# A nanobody against ribosomal protein uS10

The binder covers a largely hydrophobic surface of small ribosomal subunit protein uS10 from Bacilli, where a short helix and its flanking loops lie beside the edge of a β-sheet. It is a 115-residue nanobody (VHH). All structures and outcomes here are computed, and none has been confirmed by experiment.

Target sequence: MAKQKIRIRLKAYDHRILDQSAEKIVDTAKRSGAEVSGPIPLPTERNVFTILRAVHKYKDSREQFEMRTHKRLIDIVNPTPQTVDSLMRLDLPSGVDIEIKL

Starting binder sequence: EVQLVESGGGLVQTGDSLRLSCAASGSFSSVLSEAWFRQAPGKQRELVARVDILHSPTYADFAKVRFTISRDTAKQTVYLQMSSLRPEDTAVYYCAVRQASRSYWGQGTQVTVSS

Backbone model:
């Protein structure tokens, strides 16, 4: 029976840096001897913003902007203190948001 | 972003005990480790104690016997219990939080130990 699991959720607007970051995390955890599940894509979060445009004929003119947040899930099974140390040394882009749970 | 506020510092006498607190706010769920560092005048900042996400503590040699790091997850607070304080422990003590490639630091709390 596995003792512990670290669950990592990655979020980014740019899926390219997200997937690169996910690969770095997976490779790092595997090299430390931990078992890794993922990266698993999670449903993309969609935020729509509506801006009223002031034009001389029509005040209610509208533009819509969409931002998509891409997400990945990684489970690290049986992590060791070496695993955590290696993760702390990773250099990840600032556009990637990381949520880590035990 | 994580914001850290240290408290509990002050002037104490040799042999006294002191408990430092570090309250965290913000996105705390992404923390890989929490640590205390100290910096005496004219010296480099040095690790005192760290506790990682696996609850594994690490202590500097000078702290192994006299200091204890602990975490209160419900309060999002990390403590440093210092016992048998000596004048050489005089320093500004900083709380630090490590997320992956990012580190966050508090402003520090002064500890002064007089004879």

Numbering is sequential along each chain and follows no antibody scheme. Changed residues belong to the binder, and their contact partners to the target. Each trial is compared with the working design, the best so far, which is initially the starting binder.

## Trial 1. L32F/I53R/R102I

Leu32 in CDR1 packs against target Val84, Leu87, Met88 and Ile100. Ile53 in CDR2 rests on Val84, and Arg102 in CDR3 grazes Pro93 and Ser94. Predicted affinity decreases sharply. No reliable pose emerges, so new contacts are unknown, but added bulk and charge may suit this nonpolar patch poorly.

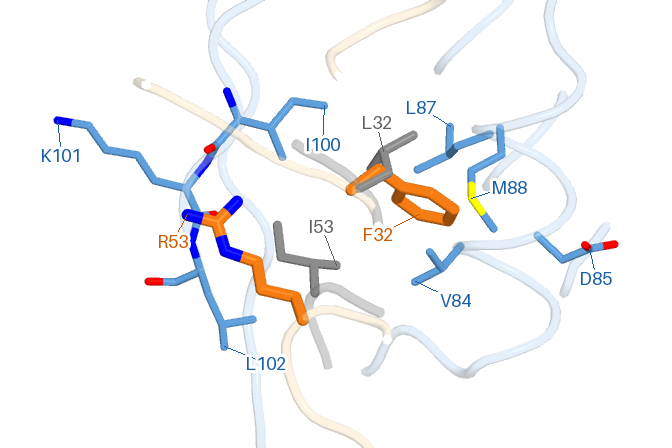
L32F and I53R overlaid on the earlier pose near Val84, Leu87 and Met88, with old side chains gray, new ones orange and target residues blue. Each close-up shows one of several predicted models, with close polar atoms joined by dashes; the description keeps to bonds found in a majority of the models.

## Trial 2. I53F/R98N/S101N

Ile53 contacts target Val84. In CDR3, Arg98 packs against Met88 and hydrogen-bonds to its backbone, while Ser101 lies against Asp91 and bonds to the Leu92 backbone. The variant ranks worse. Its placement is uncertain, though asparagine may be too short to replace arginine.

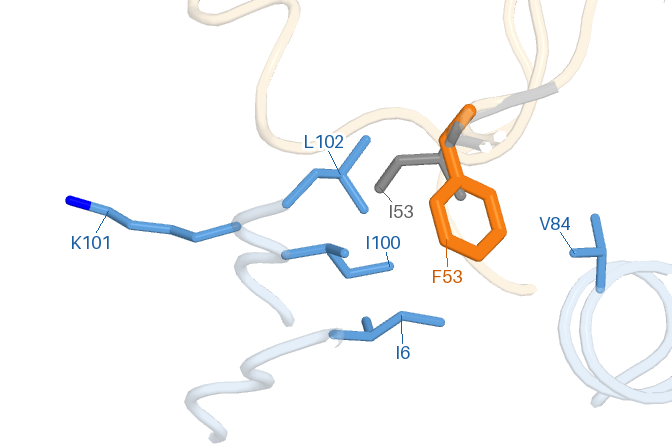
I53F near target Ile6, Val84 and Leu102.

## Trial 3. D52V/R98W/S101W

Asp52 lightly touches target Pro81 and Val84, while Arg98 and Ser101 bond to the Met88 and Leu92 backbones. The combination is predicted to be harmful. The pose is unresolved; two rigid indole rings may be unable to reproduce those bonds.

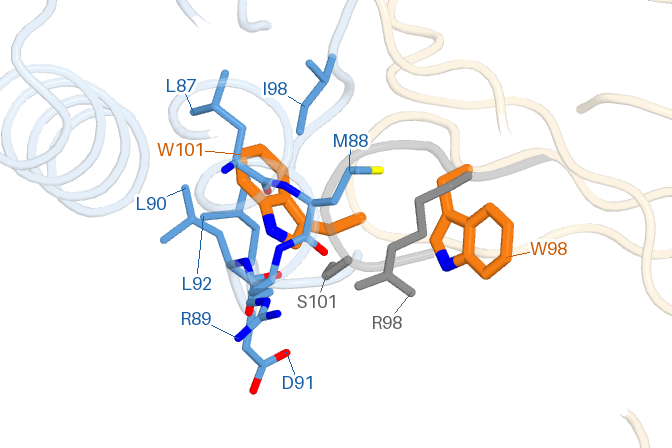
S101W and R98W overlaid on the earlier pose near target Met88, Asp91 and Leu92.

## Trial 4. L54N/R98Y/S101R

Leu54 nestles among target Ile6, Pro79, Thr80, Pro81 and Val84, with Arg98 at Met88 and Ser101 at Asp91 and Leu92. This is a much poorer predicted binder, with no dependable pose. A polar amide in leucine's mostly nonpolar niche is one possible cause.

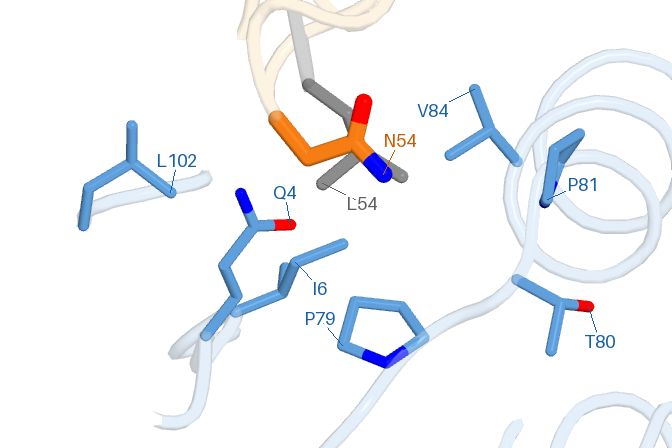
L54N near target Ile6, Pro79 and Val84.

## Trial 5. S29G/D52P/I53G

Ser29 makes a backbone-to-backbone hydrogen bond with target Ile100, Asp52 brushes Pro81 and Val84, and Ile53 packs against Val84. The changes are predicted to be strongly deleterious. New contacts cannot be assigned, but glycine removes the packing side chain at 53, and proline may reshape CDR2.

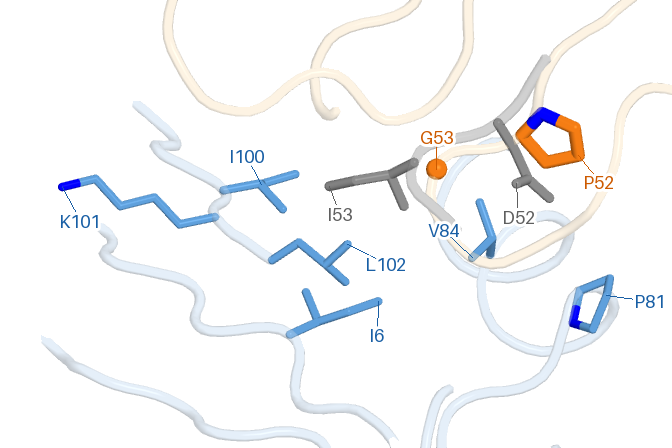
I53G and D52P overlaid on the earlier pose near target Pro81 and Val84.

## Trial 6. S29N/S30T/L32R

Ser29 and Ser30 bond to the target backbone from Ile98 to Ile100, and Leu32 lies between that strand and the helix. The variant ranks far worse. It cannot be placed confidently, perhaps because burying arginine among hydrophobic side chains is costly.

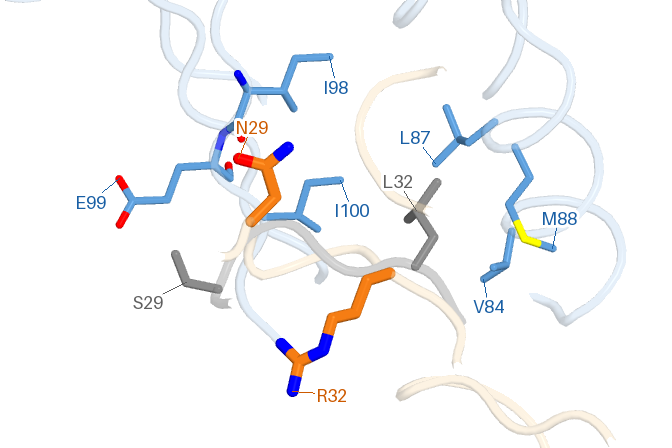
S29N and L32R overlaid on the earlier pose near target Leu87, Met88 and Ile100.

## Trial 7. L32N/L54I/R102L

Leu32 and Leu54 share target Val84 as a packing partner, while Arg102 skims Pro93 and Ser94. A large decrease in predicted affinity follows. The binding mode is unclear, but asparagine at 32 would offer less nonpolar surface than leucine.

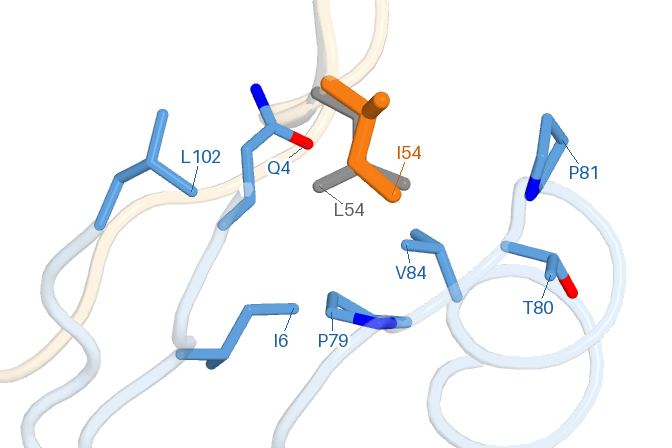
L54I overlaid on the earlier pose near target Ile6, Pro79 and Val84.

## Trial 8. L32R/D52T/I53F

Leu32 and Ile53 both pack against target Val84, which Asp52 only brushes. The set is predicted to be very harmful and yields no trustworthy pose. As in trial 6, arginine at 32 is a plausible contributor, though it is never tested alone.

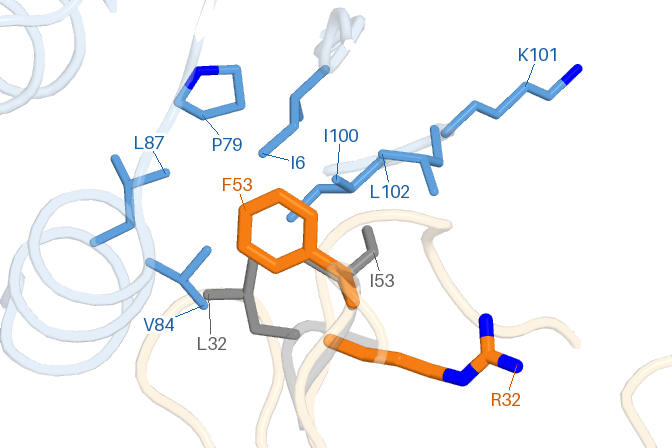
I53F and L32R overlaid on the earlier pose near target Val84, Leu87 and Ile100.

## Trial 9. S30N/L32I/S33G

Ser30 bonds to the backbone of target Ile98 and Glu99, while Leu32 and Ser33 both touch Met88. Predicted affinity decreases steeply, and the pose is uncertain. Isoleucine branches closer to the backbone than leucine, so shape may matter at 32 as well as hydrophobicity.

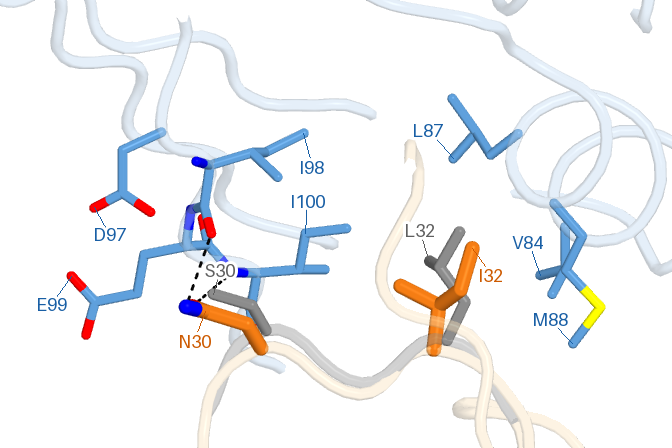
L32I and S30N near target Met88, Ile98 and Glu99.

## Trial 10. I53V/S56F/S101V

Ile53 meets target Val84, Ser56 grazes Pro81, and Ser101 bonds to the Leu92 backbone. The result is a poorer predicted binder. No firm contacts explain this, although valine shortens the side chain at 53 and removes the hydroxyl at 101.

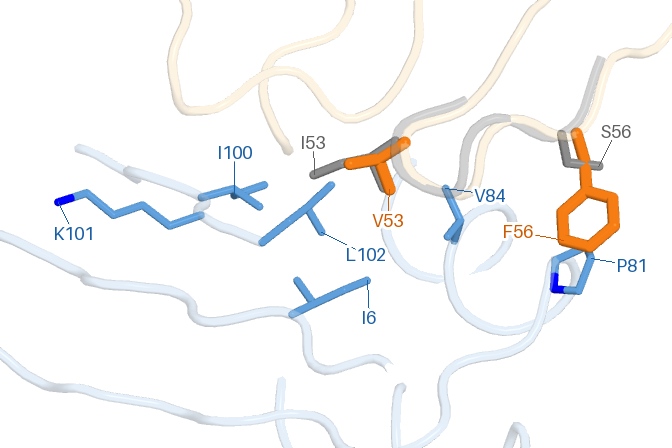
I53V and S56F near target Pro81 and Val84.

## Trial 11. S33N/L54V/R98K

Ser33 and Arg98 both contact target Met88, and Leu54 sits between Ile6 and the start of the helix. The variant ranks much worse and lacks a settled pose. Valine's shorter reach and lysine's more limited hydrogen bonding could each contribute.

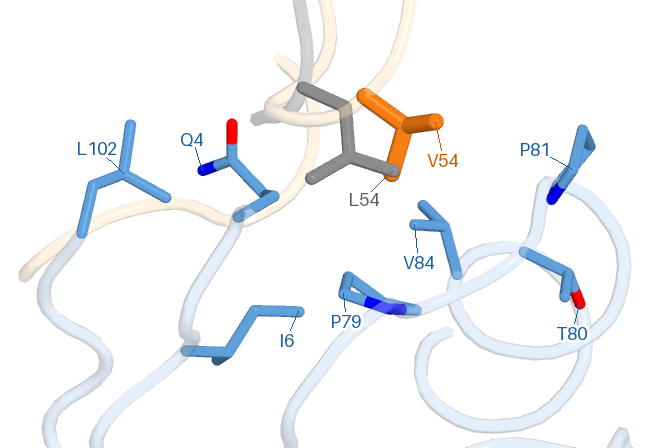
L54V near target Ile6, Pro79 and Val84.

## Trial 12. S29R/L32A/L54R

Ser29 pairs with the target Ile100 backbone, and both leucines pack around Val84. The changes are predicted to be deleterious. With the pose in doubt, the loss of two hydrophobic side chains is only a likely explanation.

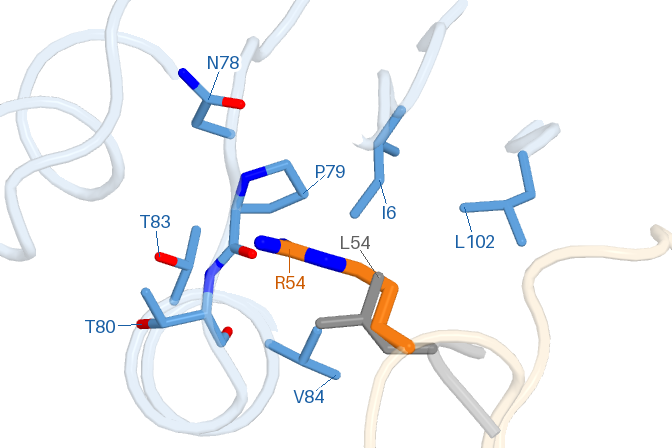
L54R overlaid on the earlier pose near target Ile6, Pro79 and Val84.

## Trial 13. L32F/R98T/S101D

Leu32 and Arg98 contact target Met88, and Ser101 lies against Asp91. Predicted affinity decreases, so the starting binder remains the working design. The variant's position is unreliable, but aspartate at 101 could be repelled by target Asp91.

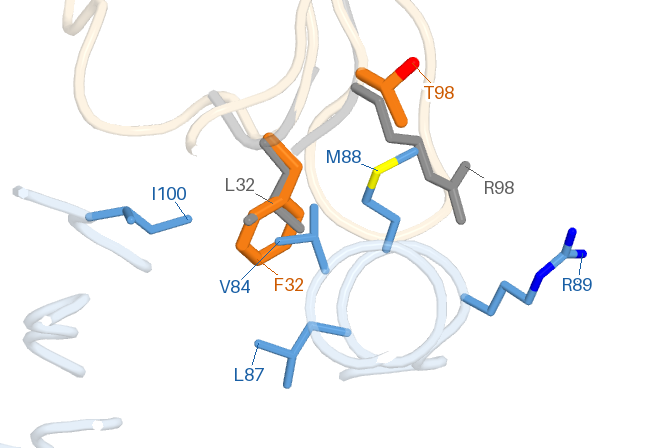
L32F and R98T near target Leu87, Met88 and Ile100.

## Trial 14. V31A/Q99L/A100M

Val31 and Gln99 have no persistent target contacts, and Ala100 only grazes Leu87, Met88, Leu90, Leu92 and Ile98. Predicted affinity increases greatly, and all three changes enter the working design.

Binder Met100 now packs against target Ile8, Ile25, Leu87, Leu90 and Ile98, and binder Leu99 against target Ile100. Ala31 makes no lasting contact. Elsewhere, Ile53 gains Ile6 and Leu102, and Ser29 gains a hydrogen bond to the Ile100 backbone, while Ser30 loses its bond to Ile98 and Leu32 loses Val84. The long, flexible methionine probably fills a hydrophobic pocket that alanine leaves mostly empty, though its effect is not isolated.

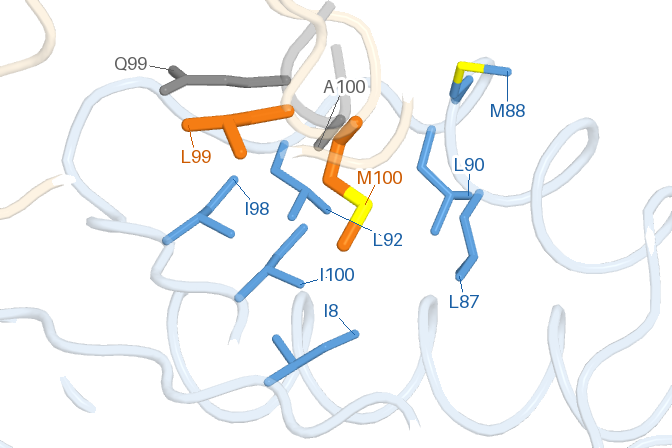
A100M and Q99L near target Ile8, Leu87, Leu90, Ile98 and Ile100.

## Trial 15. S30G/D52Y/H55G

In the working design, Ser30 pairs backbone to backbone with target Ile100, Asp52 lies near the like-charged Asp85, and His55 has no stable contact. The changes are predicted to be beneficial and are carried forward.

Gly30 keeps the backbone bond, which needs no side chain, and Tyr52 packs against Met88. Gly55 stays out of contact, while Leu54 gains Ile6 and loses Pro81. Exchanging charge repulsion for aromatic packing may explain the gain, although the three changes are not separated.

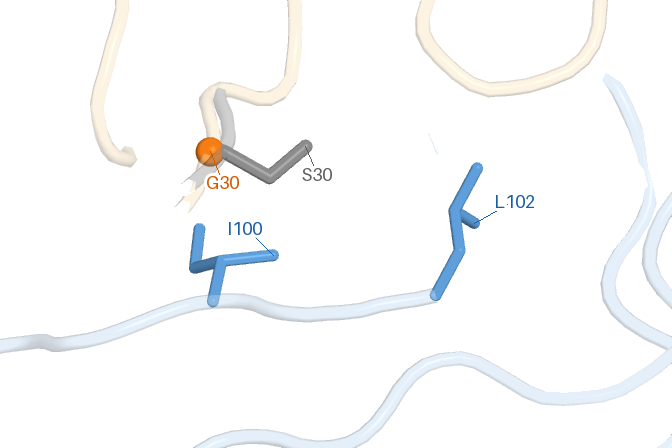
S30G near target Ile100 and Leu102.

## Trial 16. I53V/L54G/R102K

Ile53 packs against target Ile6, Val84 and Leu102, and Leu54 against Ile6, Pro79, Thr80 and Val84. Binder Arg102 bonds to the Pro93 and Val96 backbones and lies on Ile98. The variant ranks far worse and is discarded.

Val53 loses Ile6, Gly54 merely brushes Gln4, and Lys102 only skims Ser94, Val96 and Asp97. Binder Met100 also loses Leu90, and Ser101 loses its backbone bonds to Met88 and Leu90. The smaller side chains probably leave CDR2 underpacked, while lysine seems unable to bridge two backbone sites as arginine does.

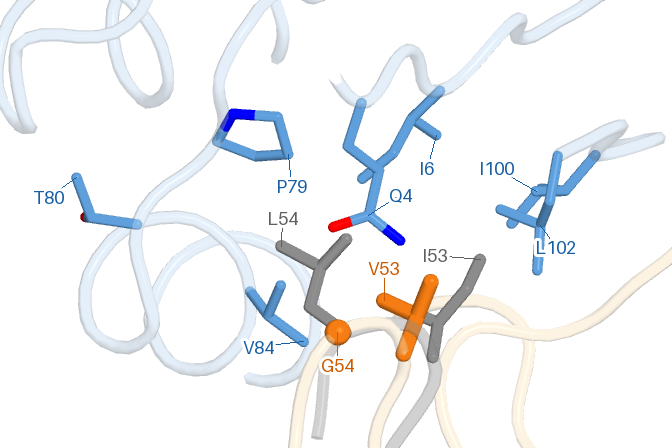
I53V and L54G near target Ile6, Pro79, Val84 and Leu102.

## Trial 17. S27G/G30V/P57T

Ser27 grazes target Asp97 and Glu99, Gly30 bonds to the Ile100 backbone, and Pro57 has no regular contact. This is a better predicted binder, and it becomes the working design.

Val30 retains the bond and adds packing against target Ile100 and Lys101. Gly27 just touches Glu99, Thr57 stays clear, and Leu54 loses Ile6. Valine favors strand geometry and adds nonpolar surface, which may account for the gain, though the other changes could contribute.

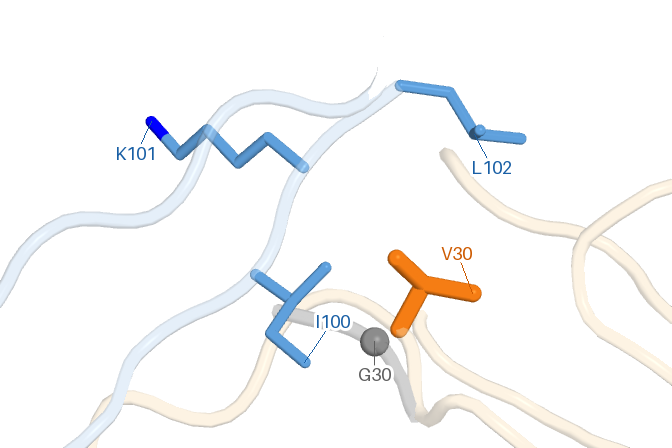
G30V near target Ile100, Lys101 and Leu102.

## The best design

The design from trial 17 is the best overall, ranking far better than the start with a confidently modelled interface. It carries S27G/S30V/V31A/D52Y/H55G/P57T/Q99L/A100M.

Final binder sequence: EVQLVESGGGLVQTGDSLRLSCAASGGFSVALSEAWFRQAPGKQRELVARVYILGSTTYADFAKVRFTISRDTAKQTVYLQMSSLRPEDTAVYYCAVRLMSRSYWGQGTQVTVSS

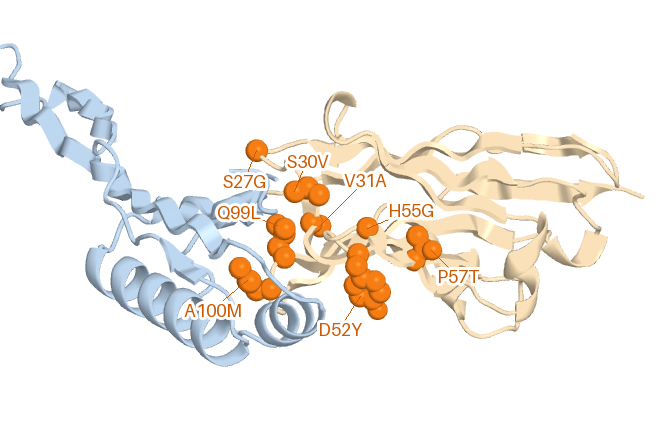
The whole final complex, with the target pale blue, the binder pale orange and side chains that differ from the start as orange spheres.

## What this target favors

The predictions favor hydrophobic packing bordered by hydrogen bonds to the target backbone. At the center, binder position 100 suits a long nonpolar side chain such as methionine, reaching target Ile8, Ile25, Leu87, Leu90, Leu92 and Ile98. Leucines at 32 and 99 and valine at 30 cover target Ile100, with position 30 also pairing with its backbone. In CDR2, tyrosine at 52 lies on Met88, while isoleucine at 53 and leucine at 54 cover Val84 and its neighbors. Binder Arg98, Ser101 and Arg102 supply hydrogen bonds along the target backbone from Met88 to Val96.

The predictions disfavor shrinking or charging positions 32, 53 and 54, placing acidic residues near target Asp85 or Asp91, and replacing Arg98, Ser101 or Arg102. Even conservative substitutions at these packing and hydrogen-bonding positions appear only in variants that rank worse. Because every trial combines several changes, each single-position preference remains an inference.